# Mutations in a helical minibinder against a CinA C-terminal domain

The target is a CinA C-terminal domain-containing protein from the Terrabacteria group.

Target sequence: MKRVVDRLCKLKKTIATMESCTGGGVANEITNIPGASEAIRFSAVTYSNEYKIKMGVPASTIDQYSVYSMETAIDMSHAISKFADSDYGIGVTGKFCKKDPANPEGRDDLVYINIYDRENQKDYGIEVHSEVTTRRKNKAKVIAAITSHLLEIVK

The starting design, an 87-residue helical minibinder rich in lysine and arginine, has no reliable placement on the target.

Starting sequence: SKKLAKKLRKASKKQLKDLRKVGKNAKSLEELQKNLRKVMRKKRRQVQKILRNEDEQRKFRPLRRRFHKKVERLVDRLIREQRRREQ

Predicted complex (target, then binder):
């Protein structure tokens, strides 16, 4: 994550995250880096469908695809980038191998991630298979995948 | 496959038609939103029966996203029109 934050600061670009299952872990890893306040100004943990909608995810996306879908992750990344006026947005939604009776659709063992480059209007979708293990370990797996892809996207 | 793409296109055309009918018949913003949601959730279940595994879902994600954008634009327009009628 340090190299990503250093590149963002050098480019004078910002990033924002809308996180669900990771609980703010992506933003936390970013803020662990000295100087991160120049790169990240706002992120949201939207742990309910209601608050995803309030933060700008269209209700039609959740109704048509479920909250556990790549399409919802895409709209989360777009919504947070717009809200924070950031150059990059990250959306994270999915399950850690546990059923959600209120939202039964989507795979129980997938986390859907989108990295949005607002300047270029480009989406980079990532699917991470979650494992039967601790939530902490699954969050770390998701954060590692995001970090790896950001190193390829942020030049 | 061409067979699955044809089934998805047919389902999308039906969904758009049903959404327009809901928009035409709605008596209130609350009724409109309720009935739009019902049509969209019905389509979601229909697509789940057409695309039964992860490989198929992944393969057809771009096509489904194009249909979703059409649905999103239509739903937004219908809601705006209903709000204007109630002002």
């Amino acid at each position: 994550m340090k190299r990503v934050v250093d590149r963002l600061c050098k480019l004078k670009k910002t990033i924002a995250t809308m996180e669900s299952c990771t609980g703010g872990g992506v933003a936390n890893e970013i803020t662990n880096i000295p100087g991160a306040s120049e790169a990240i100004r706002f992120s949201a943990v939207t742990y309910s469908n209601e608050y995803k909608i309030k933060m700008g995810v269209p209700a039609s996306t959740i109704d048509q695809y479920s909250v556990y879908s790549m399409e919802t992750a895409i709209d989360m990344s777009h919504a947070i980038s717009k809200f924070a006026d950031s150059d990059y947005g990250i959306g994270v939604t999915g399950k850690f191998c546990k059923k959600d009776p209120a939202n039964p659709e989507g795979r129980d063992d997938l986390v859907y991630i989108n990295i949005y480059d607002r300047e270029n209007q480009k989406d980079y979708g990532i699917e991470v298979h979650s494992e039967v293990t601790t939530r902490r370990k699954n969050k770390a797996k998701v954060i590692a995948a995001i970090t790896s892809h950001l190193l390829e996207i942020v030049k | 496959s061409k067979k699955l793409a044809k089934k998805l296109r047919k389902a999308s055309k039906k969904q758009l038609k049903d959404l327009r009918k809901v928009g035409k018949n709605a008596k209130s913003l609350e009724e409109l939103q309720k009935n739009l949601r019902k049509v969209m959730r019905k389509k979601r279940r229909q697509v789940q029966k057409i695309l039964r595994n992860e490989d198929e879902q992944r393969k057809f994600r771009p096509l489904r996203r194009r249909f979703h954008k059409k649905v999103e634009r239509l739903v937004d327009r219908l809601i705006r029109e209903q709000r204007r009628r109630e002002q």

All structures and binding outcomes here come from a prediction model, and none is measured in an assay. Each mutant is built on and compared with the baseline, the best design up to that point.

## The binder's second and third helices

The binder with R to Y at position 64, in helix 3, is a weaker predicted hit than the baseline. Neither version docks reliably, so no contacts are available to explain the decline.

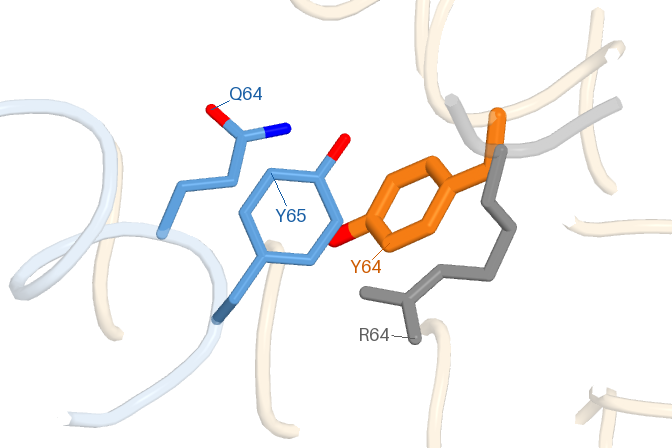
R to Y at binder position 64 near target Q64 and Y65, with the old side chain gray, the new one orange and target residues blue. The close-ups each come from a single predicted structure, whose polar contacts are dashed; only those that persist from model to model count as bonds in the text.

Once M to Y at position 40 is introduced, the predicted interaction strengthens greatly. The binder now adopts a defined pose, with Y40 in helix 2 lying against target A59, S60, D63 and Q64. A rigid ring with a polar hydroxyl plausibly suits this mostly polar helical surface better than flexible methionine. This mutant becomes the baseline.

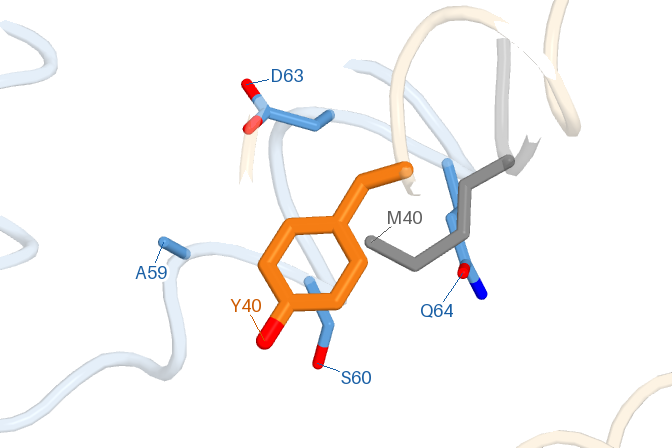
M to Y at binder position 40, with target A59, S60, D63 and Q64.

The next mutation modeled is E to N at position 54, and it appears to impair binding severely. E54, in helix 3, rests against target R107, whereas the mutant has no dependable pose. Asparagine is shorter and neutral, so the loss may reflect a need for reach or negative charge beside that arginine.

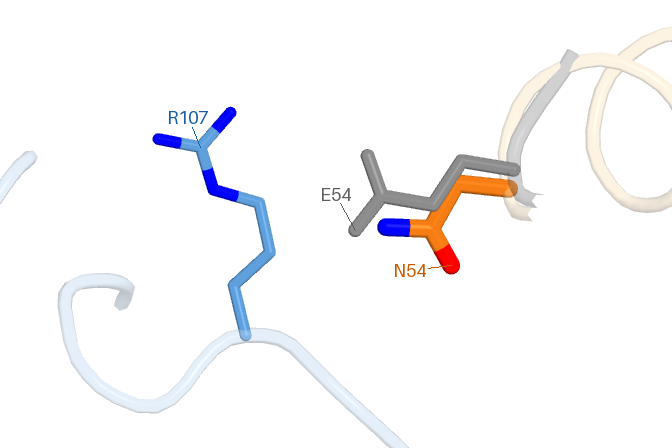
E to N at binder position 54, overlaid on the earlier pose, with target R107.

For Y to M at position 40, L to F at 51, K to S at 59 and E to K at 72 together, the predicted binding outlook is strongly negative. Docking becomes uncertain. Binder L51 and K59 have no consistent target contacts to lose, and E72 sits near the like-charged target D75. Reverting Y40 is the likeliest cause, given its earlier effect, but this mutant does not isolate it.

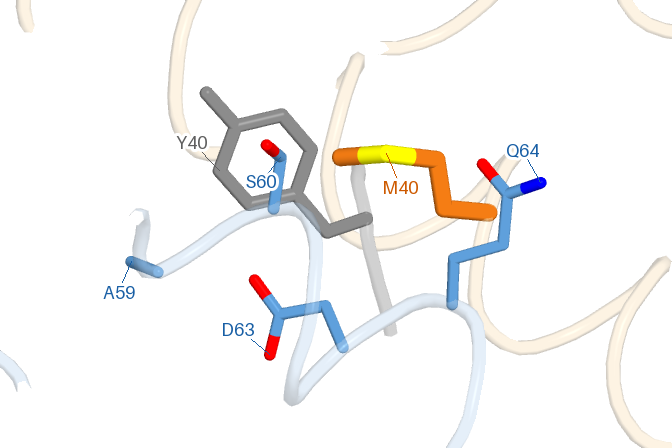
Y to M at binder position 40, with target A59, S60, D63 and Q64.

Carrying R to G at position 44, the modeled complex appears more stable than the baseline. R44, in helix 2, contacts target Q64, S66 and E105 and forms a salt bridge with E105, while glycine only grazes target D63 and Q64. Binder Q48 also loses its hydrogen bond to E105. Lost contacts do not explain a gain, although removing a long side chain may let the helix settle more comfortably. G44 joins Y40 in the baseline.

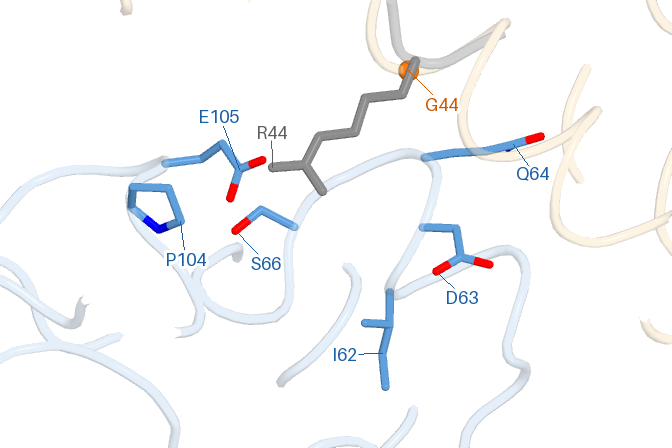
R to G at binder position 44, with target D63, Q64, S66 and E105.

The binder with K to P at position 43 is a far weaker predicted hit. K43 makes only slight contact with target Q64, yet the mutant cannot be placed reliably. Proline lacks a backbone amide hydrogen and probably distorts helix 2 about a turn from Y40.

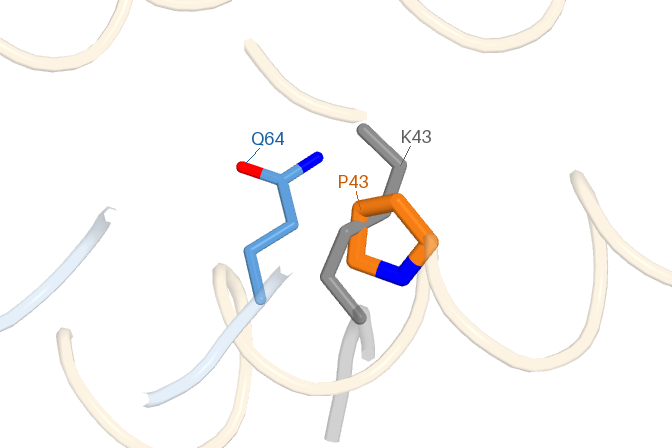
K to P at binder position 43, with target Q64.

Once K to E at position 59 is introduced, the predicted interaction persists essentially unaltered. Neither side chain at this helix 3 position engages the target consistently, which probably explains why a charge reversal is tolerated. The baseline keeps K59.

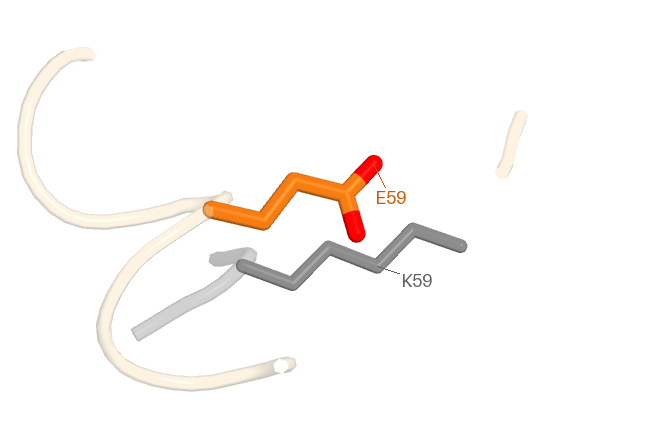
K to E at binder position 59, with no target residue close enough to be drawn.

## Positions across all three helices

The next mutant combines L to F at position 19, Q to R at 48, Q to E at 57 and H to F at 68, and the set appears to enhance modeled binding. Position 19, in helix 1, has no stable target contact before or after. R48 turns a glancing contact with target E105 into a salt bridge, whereas E57 brings negative charge close to target E71 and E127. F68 gives up histidine's hydrogen bond to target S60 and its contact with T61, and lies against S60, Q64 and Y65, where an aromatic neighbor may suit it.

Elsewhere in the binder, Y40 trades target A59 for Q64, K43 settles against Q64, E54 approaches target E127, and R61 loses its salt bridge with target E71. No single mutation can be credited, and all four enter the baseline.

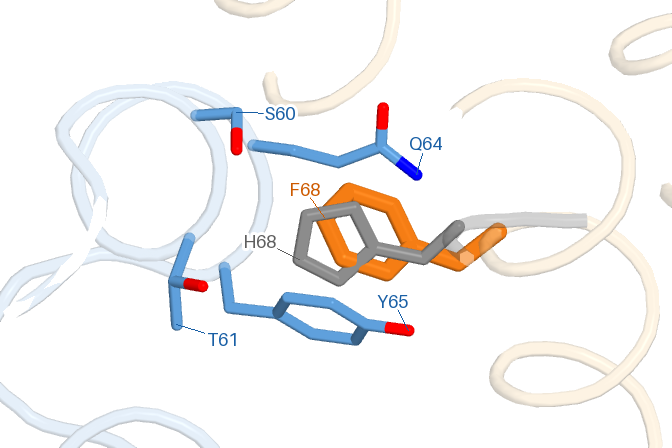
H to F at binder position 68, with target S60, T61, Q64 and Y65.

With R to K at position 37, Y to H at 40, E to F at 54 and R to H at 61, the predicted outlook for binding is strongly negative. In the baseline, binder R37, E54 and R61 form salt bridges with target D63, R107 and E127, respectively, and Y40 covers target S60, D63 and Q64. The mutant has no well-defined pose. Both helices at the interface change at once, so the damage cannot be assigned to one position.

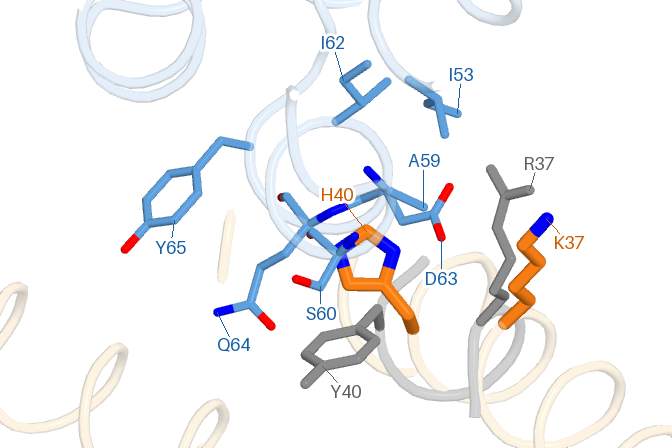
Y to H at binder position 40 and R to K at 37, overlaid on the earlier pose, with target A59, S60, D63 and Q64.

Carrying Q to R at position 15, E to Y at 54, R to K at 61 and F to Y at 68, the complex appears far less stable in the model. It no longer docks reliably. In the baseline, binder Q15 hydrogen-bonds to target Q64, and E54 to target H129 in addition to pairing with R107. K61 keeps its charge and Y68 its ring, but Y54 cannot form a salt bridge. That makes position 54 a plausible, though unproven, cause.

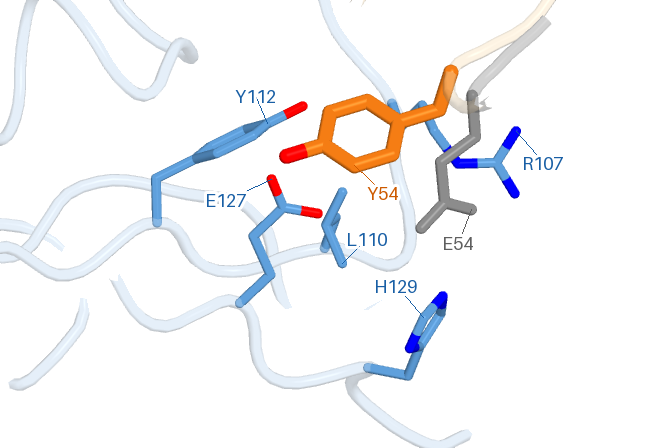
E to Y at binder position 54, overlaid on the earlier pose, with target R107, E127 and H129.

The binder with I to L at position 50 is predicted to be a hit comparable to the baseline. Neither isomer at this helix 2 position holds a target contact. Binder R48 gains a hydrogen bond to the backbone of target Q64 without evident benefit, and I50 is retained.

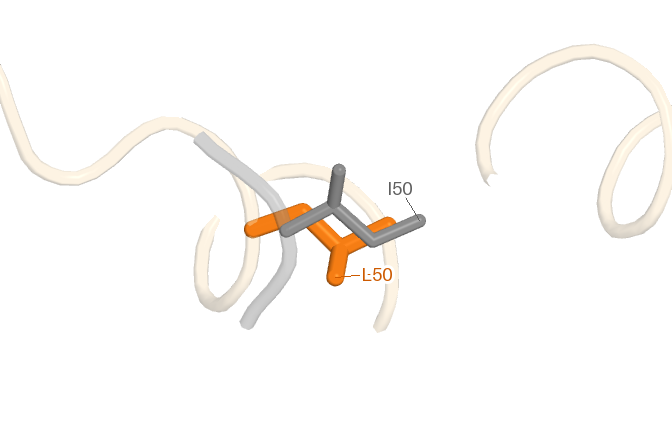
I to L at binder position 50, with no target residue close enough to be drawn.

Once Y to D at position 40, E to L at 54, E to W at 57 and E to S at 72 are introduced, the predicted interaction weakens sharply. No trustworthy pose remains. D40 would replace a ring with an acid beside target D63, and L54 cannot pair with target R107. Either could outweigh any relief from removing binder E57 from its acidic surroundings. The change at binder E72, which hydrogen-bonds to target S60, is not separated from the others.

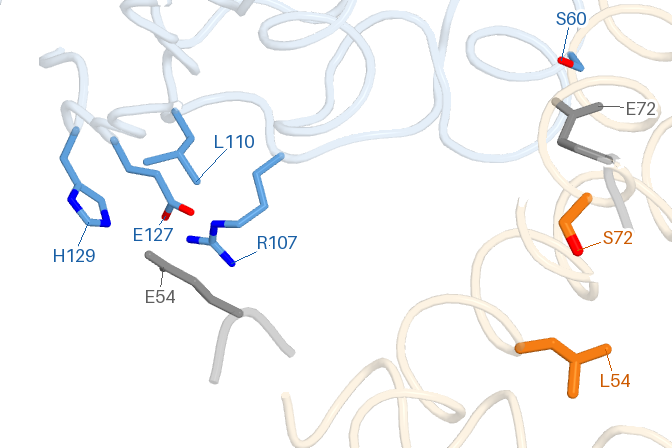
E to L at binder position 54 and E to S at 72, overlaid on the earlier pose, with target S60, R107, E127 and H129.

## Charged side chains along the interface

Modeled on its own, E to R at position 72 appears to leave binding largely unaffected. The hydrogen bond to target S60 gives way to light contact with target P58, S60 and T61. That bond therefore seems dispensable, though the baseline keeps E72.

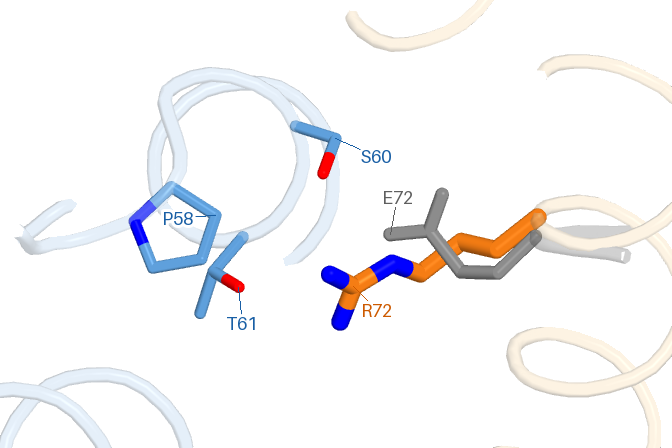
E to R at binder position 72, with target P58, S60 and T61.

For R to E at position 48, the predicted binding outlook is likely neutral. The salt bridge to target E105 disappears, and the glutamate only brushes that residue. Pairing with this loop apparently contributes little, consistent with the removal of binder R44 earlier. R48 stays, but it is unlikely to account for the gain of the mutant that introduced it.

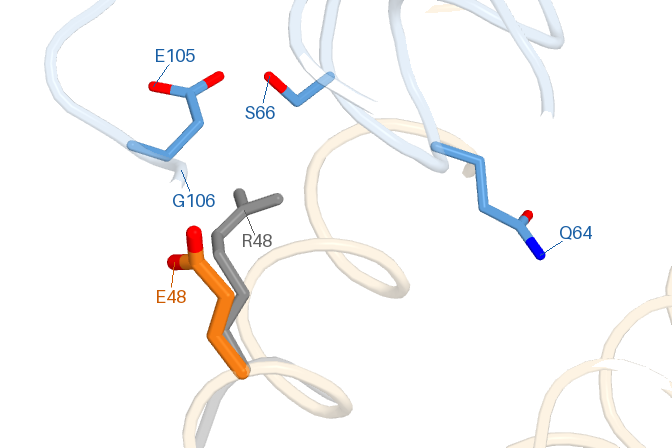
R to E at binder position 48, with target Q64, S66 and E105.

Carrying R to M at position 61, the modeled complex appears much less stable than the baseline. R61, in helix 3, lies against target M70 and forms a salt bridge with target E127. Methionine contacts M70 and E71 but cannot pair with E127. The pose shifts, and binder R65 loses its salt bridge with target E71. Nonpolar contact alone seems insufficient here, perhaps because arginine also offsets the binder's own E54 and E57 near E127.

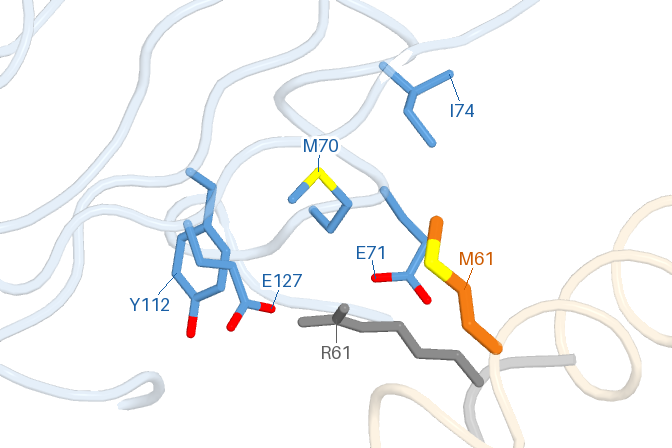
R to M at binder position 61, with target M70, E71 and E127.

The binder with R to K at position 37 is a comparable predicted hit to the baseline. Lysine loses contact with target A59 but preserves the salt bridge with target D63, which suggests that either basic side chain serves. Binder E57 gains a salt bridge with target R107, E54 nears the like-charged target D109, and R65 loses its pairing with target E71, to little net effect. The baseline retains R37.

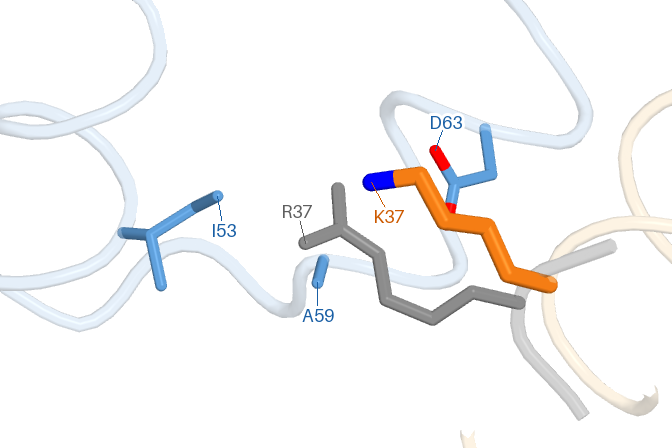
R to K at binder position 37, with target I53, A59 and D63.

Once R to I at position 37 is introduced, the predicted interaction weakens greatly. Isoleucine still touches target D63 but offers it no countercharge, while binder R61 replaces R65 as the partner of target E71. The tolerated lysine mutant also loses that R65 bridge, so the missing charge at position 37 is the more likely cause.

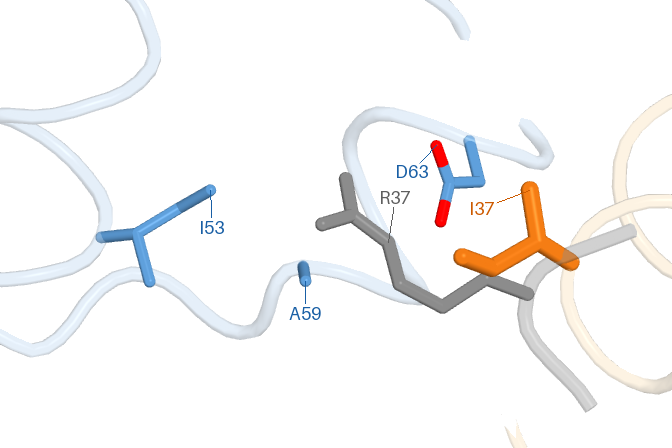
R to I at binder position 37, with target I53, A59 and D63.

The mutation R to Q at position 64 appears to leave modeled binding about the same. Glutamine no longer lies against target Y65, but the backbone hydrogen bond to that residue persists. Target E71 again switches from binder R65 to R61. Arginine thus seems unnecessary here, although tyrosine fared worse in the starting design. The mutation is not carried forward.

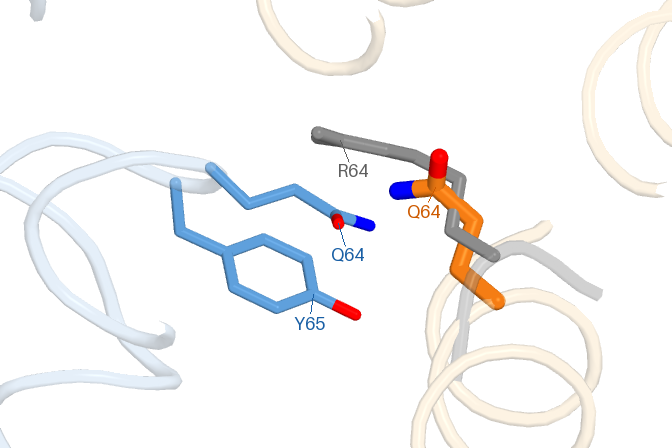
R to Q at binder position 64, with target Q64 and Y65.

## The complete interface

The best design carries F19, Y40, G44, R48, E57 and F68. It has a confident modeled interface and is predicted to bind far better than the starting design.

Final sequence: SKKLAKKLRKASKKQLKDFRKVGKNAKSLEELQKNLRKVYRKKGRQVRKILRNEDEERKFRPLRRRFFKKVERLVDRLIREQRRREQ

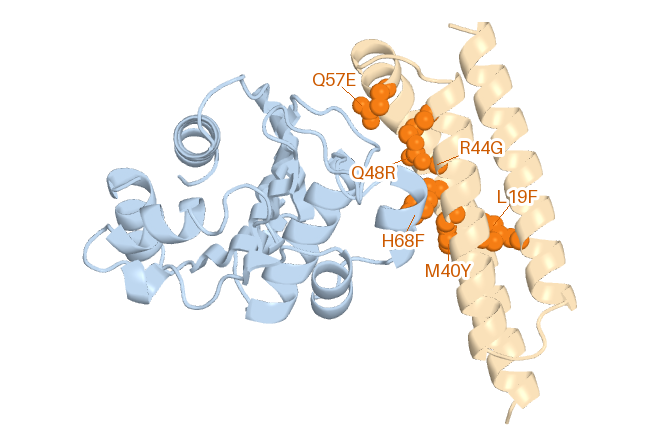
The whole final complex, with the target pale blue, the binder pale orange and side chains that differ from the start as orange spheres.

The predictions favor a binder that covers the target's S60 to Y65 stretch with aromatic rings and meets the surrounding charges with opposite ones. Tyrosine at binder position 40 has the clearest support, with F68 on the same stretch, although its contribution is never isolated. Position 37 favors arginine or lysine opposite target D63, position 54 glutamate beside target R107 and H129, and position 61 arginine reaching past target M70 to E127. Position 44 does better with glycine than with arginine.

Binder positions 48, 50, 59 and 72 tolerate the single substitutions tested, and salt bridges to target E105 appear optional. The changes to avoid, according to the predictions, are uncharged replacements at positions 37, 54 and 61, loss of Y40, and proline within helix 2.